# Antibody Fv changes against a Lactobacillaceae DNA-packaging protein

The target is a DNA-packaging protein from Lactobacillaceae: MTDLLNEEQFATLKNYCKIDQSFDDDVLKQLVDSGSMEIARAIDTDLTPAELIKDSRFFVALMKYVEEDYYYRGTGSEVMRFPLQNTTVVNVINQLRTELGSDEQ

The starting Fv, numbered sequentially along each chain: VH: EVQLVQSGAEVKKPGESLNISCKASGYTFTDRDIAWVRQLPGKGLEWMGIIYFFDNDIRYSPSFQGQVTISADKSISTAYLQWRSLKASDSAVYYCARTRPPRWDLDLWGRGTLVTVSS VL: QSVLTQPPSVSGAPGQRVTISCAGSSSNDILENYVYWYQQLPGTAPKLLIYGNNKRPSGVPDRFSGSKSGTSASLAITGLQAEDEADYYCQSLDVSSDLIMVFGTGTKVTVL

Structure prediction before any mutation:
Amino acid sequence: MTDLLNEEQFATLKNYCKIDQSFDDDVLKQLVDSGSMEIARAIDTDLTPAELIKDSRFFVALMKYVEEDYYYRGTGSEVMRFPLQNTTVVNVINQLRTELGSDEQ
Amino acid sequence: EVQLVQSGAEVKKPGESLNISCKASGYTFTDRDIAWVRQLPGKGLEWMGIIYFFDNDIRYSPSFQGQVTISADKSISTAYLQWRSLKASDSAVYYCARTRPPRWDLDLWGRGTLVTVSS
Amino acid sequence: QSVLTQPPSVSGAPGQRVTISCAGSSSNDILENYVYWYQQLPGTAPKLLIYGNNKRPSGVPDRFSGSKSGTSASLAITGLQAEDEADYYCQSLDVSSDLIMVFGTGTKVTVL
């Protein structure tokens, strides 16, 4: 199985999430896999995360999605989290959906 | 006015080096990635590789891995295709074209650079 | 690895309809991904004609249409005109290893 994020992107994700340890690297990789799939499906059911990961907007949305999943896992919070409803993630999804149907300038 | 301007035609001998260029104007260079496409005389289009500006990654078609070098100078909005040692079989037209996720369409092409390698 | 096969040539009289097929053939079905079409007029660079299987960029006449079904894609040109005489290439992405762009073998359209 090929990791979606290269070493530089994974390090950027950890910095974004304020994680300076490696204990959760396997969990983070699983959250990346599930989160990227969820965001990709919301953009277009015919696209895969591999087709999107070279887009910086998609990467930012993914980092936000993973951050929210990471910090709410096992925290004892009773608030349901819906990362696809996060404003940053929704704005990126809408932007990329629009671009798929628009002519380039 | 949005365009990719490629360097002029080249006549070279086998074994010589070559660097051809593709300069973007009319748009922000790093907003789109640059792909290179070869067309042998009388033949179809062949994808050679791409440079991604988001993470500075460079990917080559398996047929071209180790045969050419793709690079760019962002300060002058220019992508490059380079050979260390040309072969007669490198005689072709070389195109640059831009693309971007999620569409991946090659929506803007340079006019091509004719490279002739003859002994 | 992946190959997109097109007929070498098709022809039609002015006003007729021609179609150009684009078929994937390999262990990885490249045509599960979006298909693009490019027109190359004689002596010129290719030009984007169709993206996302069936969408036309601004400025491309609606007599050009794309479709995709199963492992095959098709470009149709209706109301064939002399200026449509060109080479046409399909293209898709092979995501199975490193997201490779693959061009079809090319089709020459001749207007009779």

All structures and effects on binding reported here are computed, not measured.

## The VH loops and VL Y34

VH R32Y/D57H/D107Y with VL Y51F is likely detrimental to binding, relative to the starting sequence. Both new tyrosines rest against target Q105, and VL 51 remains a marginal contact. In CDR-H2, however, H57 gives up the salt bridge from D57 to target K54, a plausible cause that this mutant does not isolate.

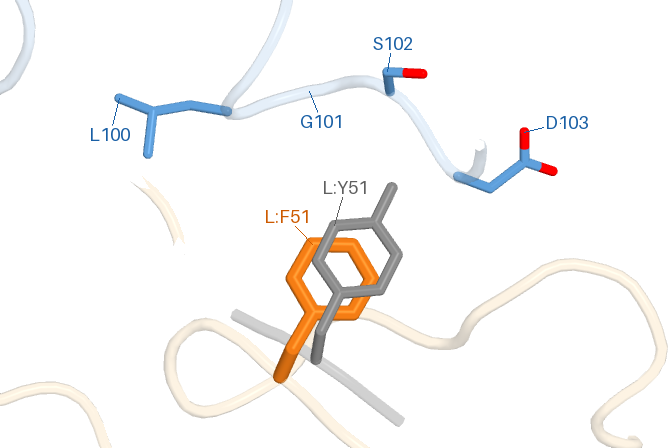
VL Y51F near target L100, G101, S102 and D103, with the old side chain gray, the new one orange and target residues blue. Dashes in these pictures mark polar contacts in a single prediction; some don't hold up in repeat predictions, and the text doesn't count them.

Introduced into CDR-H3, VH R100D plainly lowers predicted affinity. R100 sits near the like-charged target R57, but aspartate ends up near the acidic target E99 instead. The reversal seems to trade one repulsion for another, while neighbouring VH P101, P102 and R103 each lose some of their original packing.

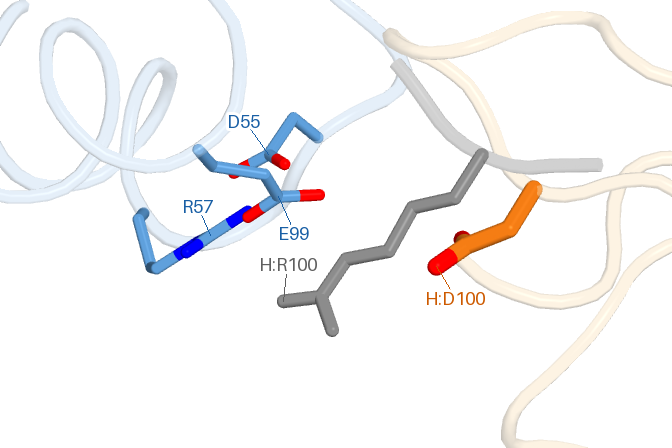
VH R100D with target D55, R57 and E99.

My read on VH Y52R/R100K with VL Y34F/R56K: probably a large loss in affinity. No reliable complex emerges, so any explanation rests on the old contacts. Arginine replaces a ring lying against the positive target K54, and phenylalanine lacks the hydroxyl that could bond to target D44.

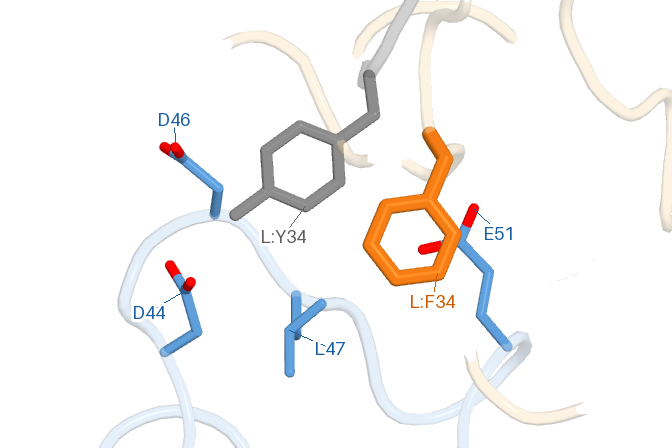
VL Y34F with target D44, D46, L47 and E51.

With VL Y34D alone, the mutant is predicted to bind more loosely than the parent sequence. This CDR-L1 tyrosine hydrogen-bonds to target D44 and packs against D44 and L47. Aspartate loses those contacts and, despite a backbone hydrogen bond to target E51, brings its charge close to that glutamate. This acidic patch appears to disfavor another acid.

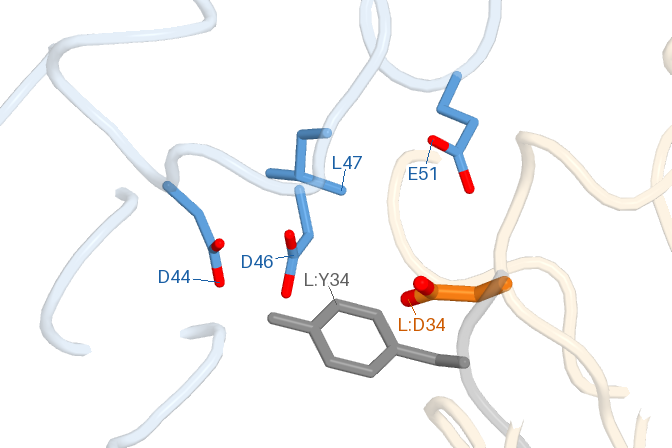
VL Y34D with target D44, D46, L47 and E51.

## CDR-L2 and the tip of CDR-H3

Swap in VL S58V and the Fv is expected to bind much like the parent sequence. Neither side chain at this CDR-L2 position touches the target consistently, so the starting sequence stays.

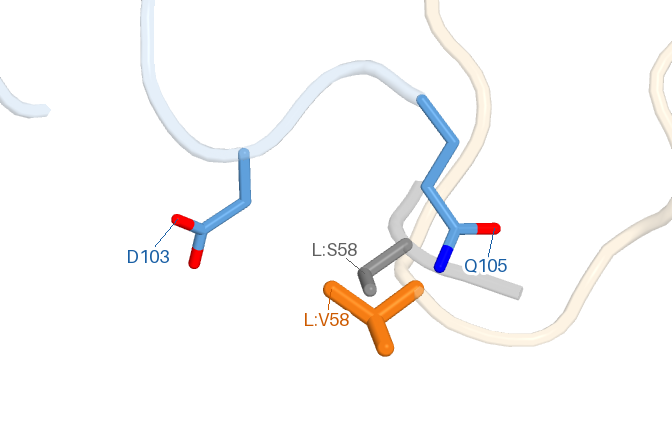
VL S58V with target D103 and Q105.

With VH P102R, affinity will probably fall sharply. The proline nestles against L96, E99 and L100 on a target helix, and the mutant yields no dependable pose. A long, charged side chain presumably suits this leucine-rich spot poorly, and the loop may also need proline's rigidity.

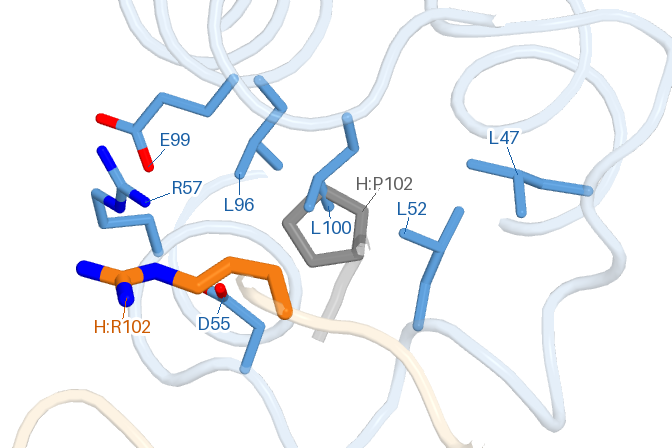
VH P102R with target L47, L52, D55, R57, L96, E99 and L100.

VH W104Y is likely neutral for binding. Like tryptophan, tyrosine packs against target E51 and hydrogen-bonds to its backbone, suggesting that either polar aromatic can serve here. The parent sequence keeps W104.

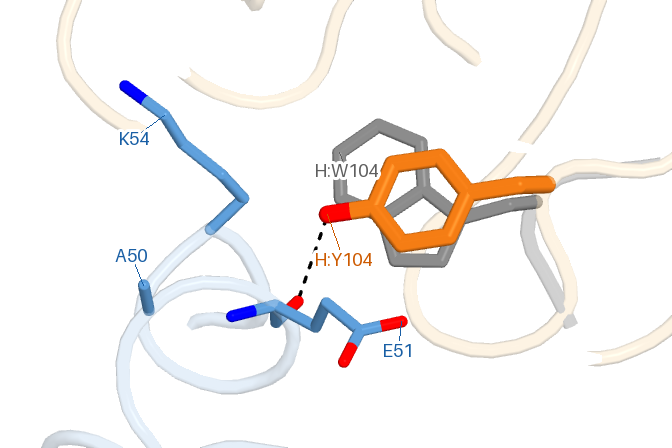
VH W104Y with target A50, E51 and K54.

## CDR-H1 and CDR-L1

Introduced into CDR-H1, VH R32H improves predicted affinity and joins the parent sequence. Neither arginine nor histidine makes a lasting contact with the target, so the contacts leave this gain unexplained.

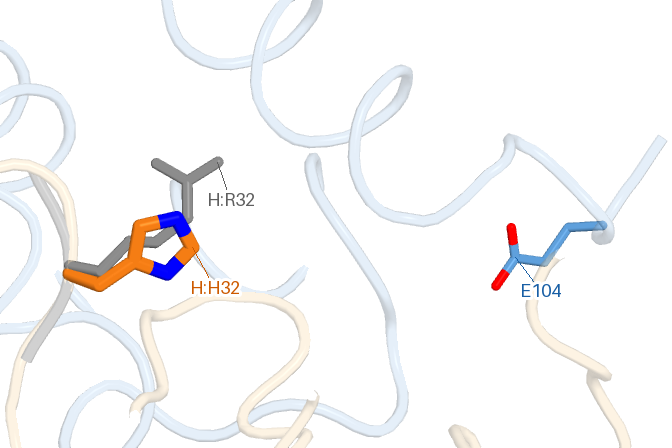
VH R32H with target E104.

My read on VL N33R/Y34K/Y51F/D98N: probably a gain in affinity. N33 only grazes target E51, whereas R33 forms a salt bridge with it and hydrogen-bonds to the backbone of target D46. K34 exchanges the tyrosine's packing and hydrogen bond for salt bridges to target D44 and D46. F51 makes only glancing contact and N98 none that persists. Elsewhere, VH R103 and VL S58 gain hydrogen bonds to target S102 and D103, respectively.

Positive charge facing the acidic patch is the likeliest explanation, consistent with Y34D, though no single change can be credited. All four enter the parent sequence.

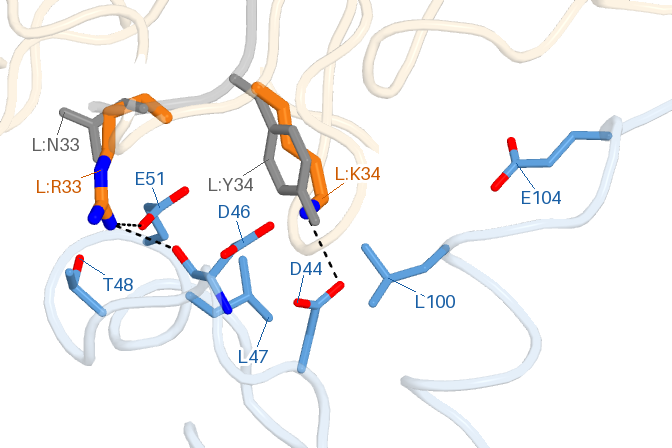
VL Y34K and N33R with target D44, D46, L47, T48, E51, L100 and E104.

VL I30G gives a mutant modelled to bind about as tightly as the parent sequence. Although it lies in CDR-L1, the position has no consistent target contact with either residue, and I30 stays.

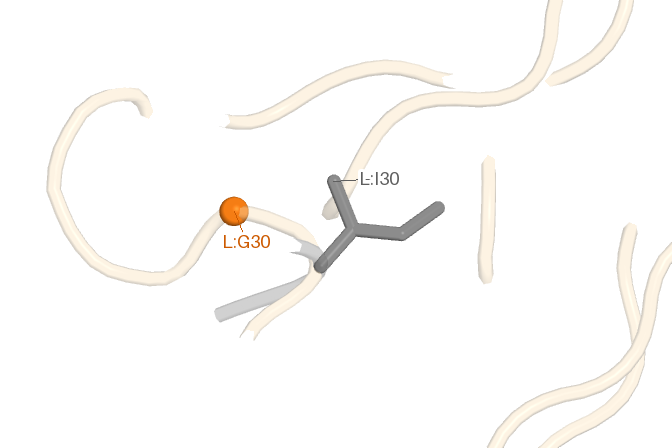
VL I30G, with the old binder laid onto the new pose and no target residue close enough to draw.

## VL 51 and the central VH contacts

Swap in VL F51W and predicted binding stays about the same. The larger ring at this framework position packs against target L100, which phenylalanine only brushes, but nearby VH P101 and P102 rearrange their contacts. The extra packing brings no net benefit, and F51 remains.

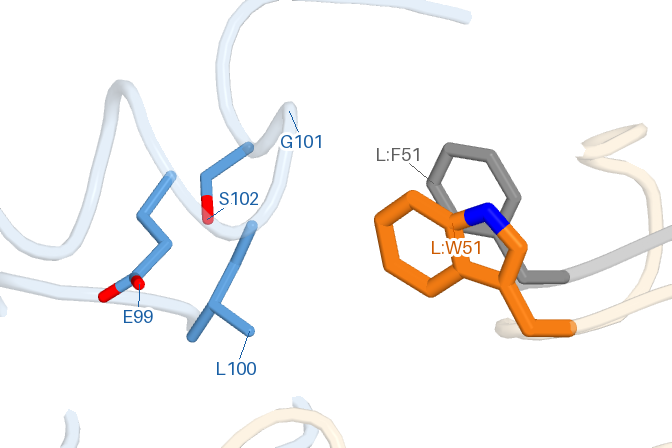
VL F51W with target E99, L100, G101 and S102.

With VH Y52E/F54L/P102E and VL F51L, affinity will probably drop steeply, and no credible pose is found. The mutant removes the CDR-H2 rings that lie against target K54, S56 and F59, and puts an acid where P102 meets target L96, E99 and L100. The damage cannot be apportioned, though P102R also points to a need for proline.

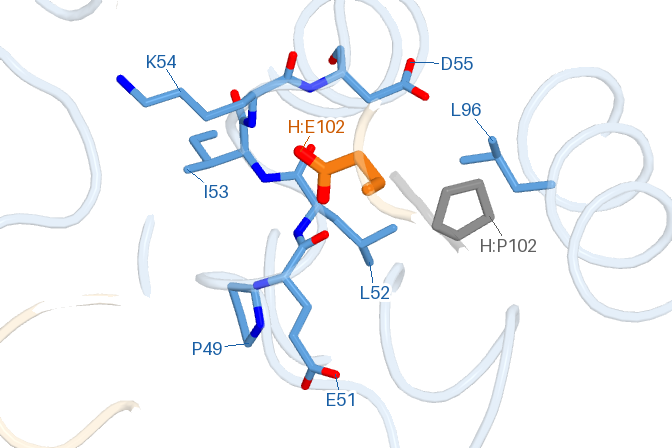
VH P102E, with the mutant laid onto the earlier design's pose, beside target P49, E51, L52, I53, K54, D55 and L96.

VH R100S/P101A with VL F51Y/V95G is likely very detrimental to binding. S100 escapes the repulsion from target R57, but A101 only skims target D55, where proline packs. G95 loses valine's light touch on target T48 and E51, and VL 51 stays marginal. The pose shifts, and hydrogen bonds to target E51, S102 and D103 disappear. One possibility is that trimming CDR-H3 loosens the shape that positions its contacts.

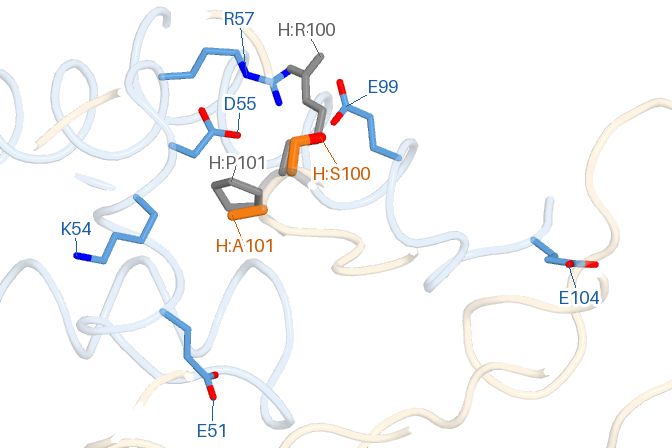
VH P101A and R100S with target E51, K54, D55, R57, E99 and E104.

## CDR-L2 and the base of CDR-H3

Introduced into the parent sequence, VL S58G leaves predicted affinity essentially unchanged and is not kept. The hydrogen bond to target D103 comes from the VL backbone, so glycine makes it too. As with S58V, the side chain seems to matter little.

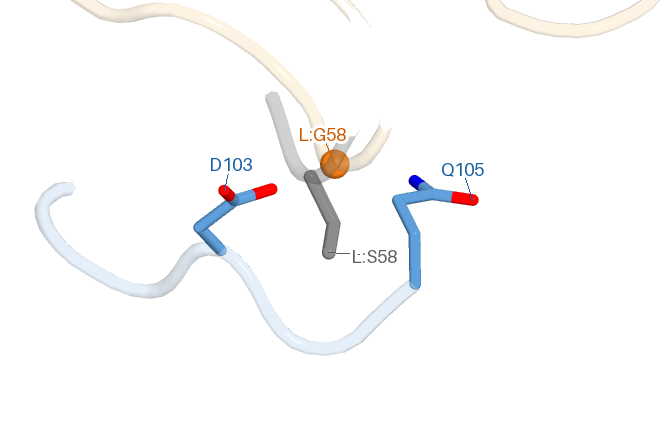
VL S58G with target D103 and Q105.

My read on VH T99H: probably a gain in affinity, and it is carried forward. Neither residue holds a target contact, but the backbone of VH P101 now hydrogen-bonds to target R57. VL V95 packs against target E51, and VL L99 moves from E51 to target A50. Histidine may therefore act indirectly, by adjusting how CDR-H3 sits.

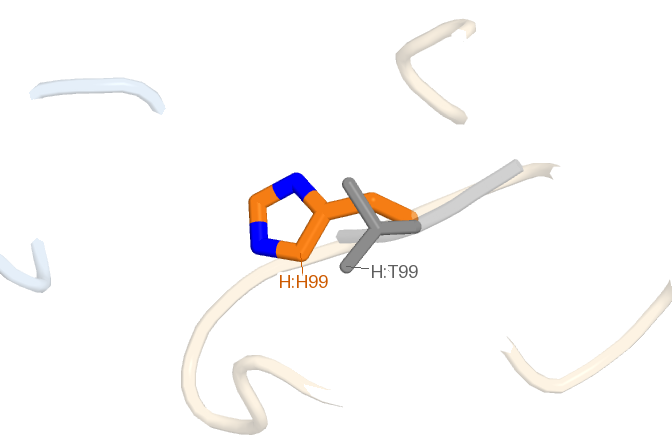
VH T99H, with no target residue close enough to draw.

## The whole interface

The best design carries VH R32H/T99H and VL N33R/Y34K/Y51F/D98N, and is predicted to bind far better than the starting Fv, with a confidently modelled interface: VH: EVQLVQSGAEVKKPGESLNISCKASGYTFTDHDIAWVRQLPGKGLEWMGIIYFFDNDIRYSPSFQGQVTISADKSISTAYLQWRSLKASDSAVYYCARHRPPRWDLDLWGRGTLVTVSS VL: QSVLTQPPSVSGAPGQRVTISCAGSSSNDILERKVYWYQQLPGTAPKLLIFGNNKRPSGVPDRFSGSKSGTSASLAITGLQAEDEADYYCQSLDVSSNLIMVFGTGTKVTVL

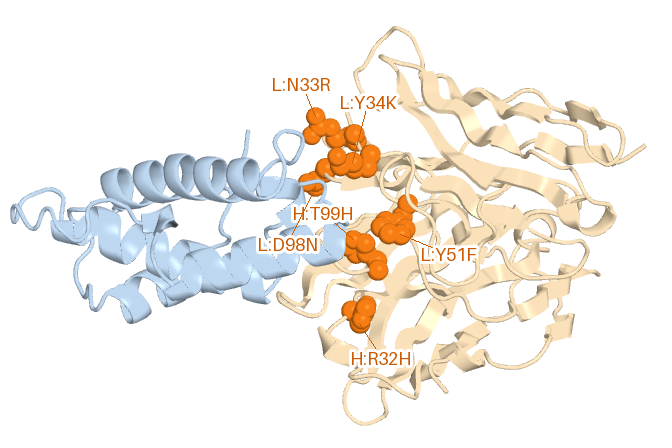
The final complex, with the target pale blue, the binder pale orange and side chains that differ from the start as orange spheres.

The predictions favor basic residues at VL 33 and 34, facing target D44, D46 and E51. Around target K54, they favor keeping the aromatic VH Y52 and F54 and the acidic VH D55 and D57, although none of these is tested alone. CDR-H3 fares best with P101 against target K54 and D55, P102 against target L96, E99 and L100, and tryptophan or tyrosine at VH 104 beside target E51. Histidines at VH 32 and 99 help without steady contact, while VL 30, 51 and 58 tolerate the single changes tried.

The changes to avoid, by these predictions, are an acid at VL 34, a charged residue at VH 102, and aspartate at VH 100, even though R100 sits beside a like charge.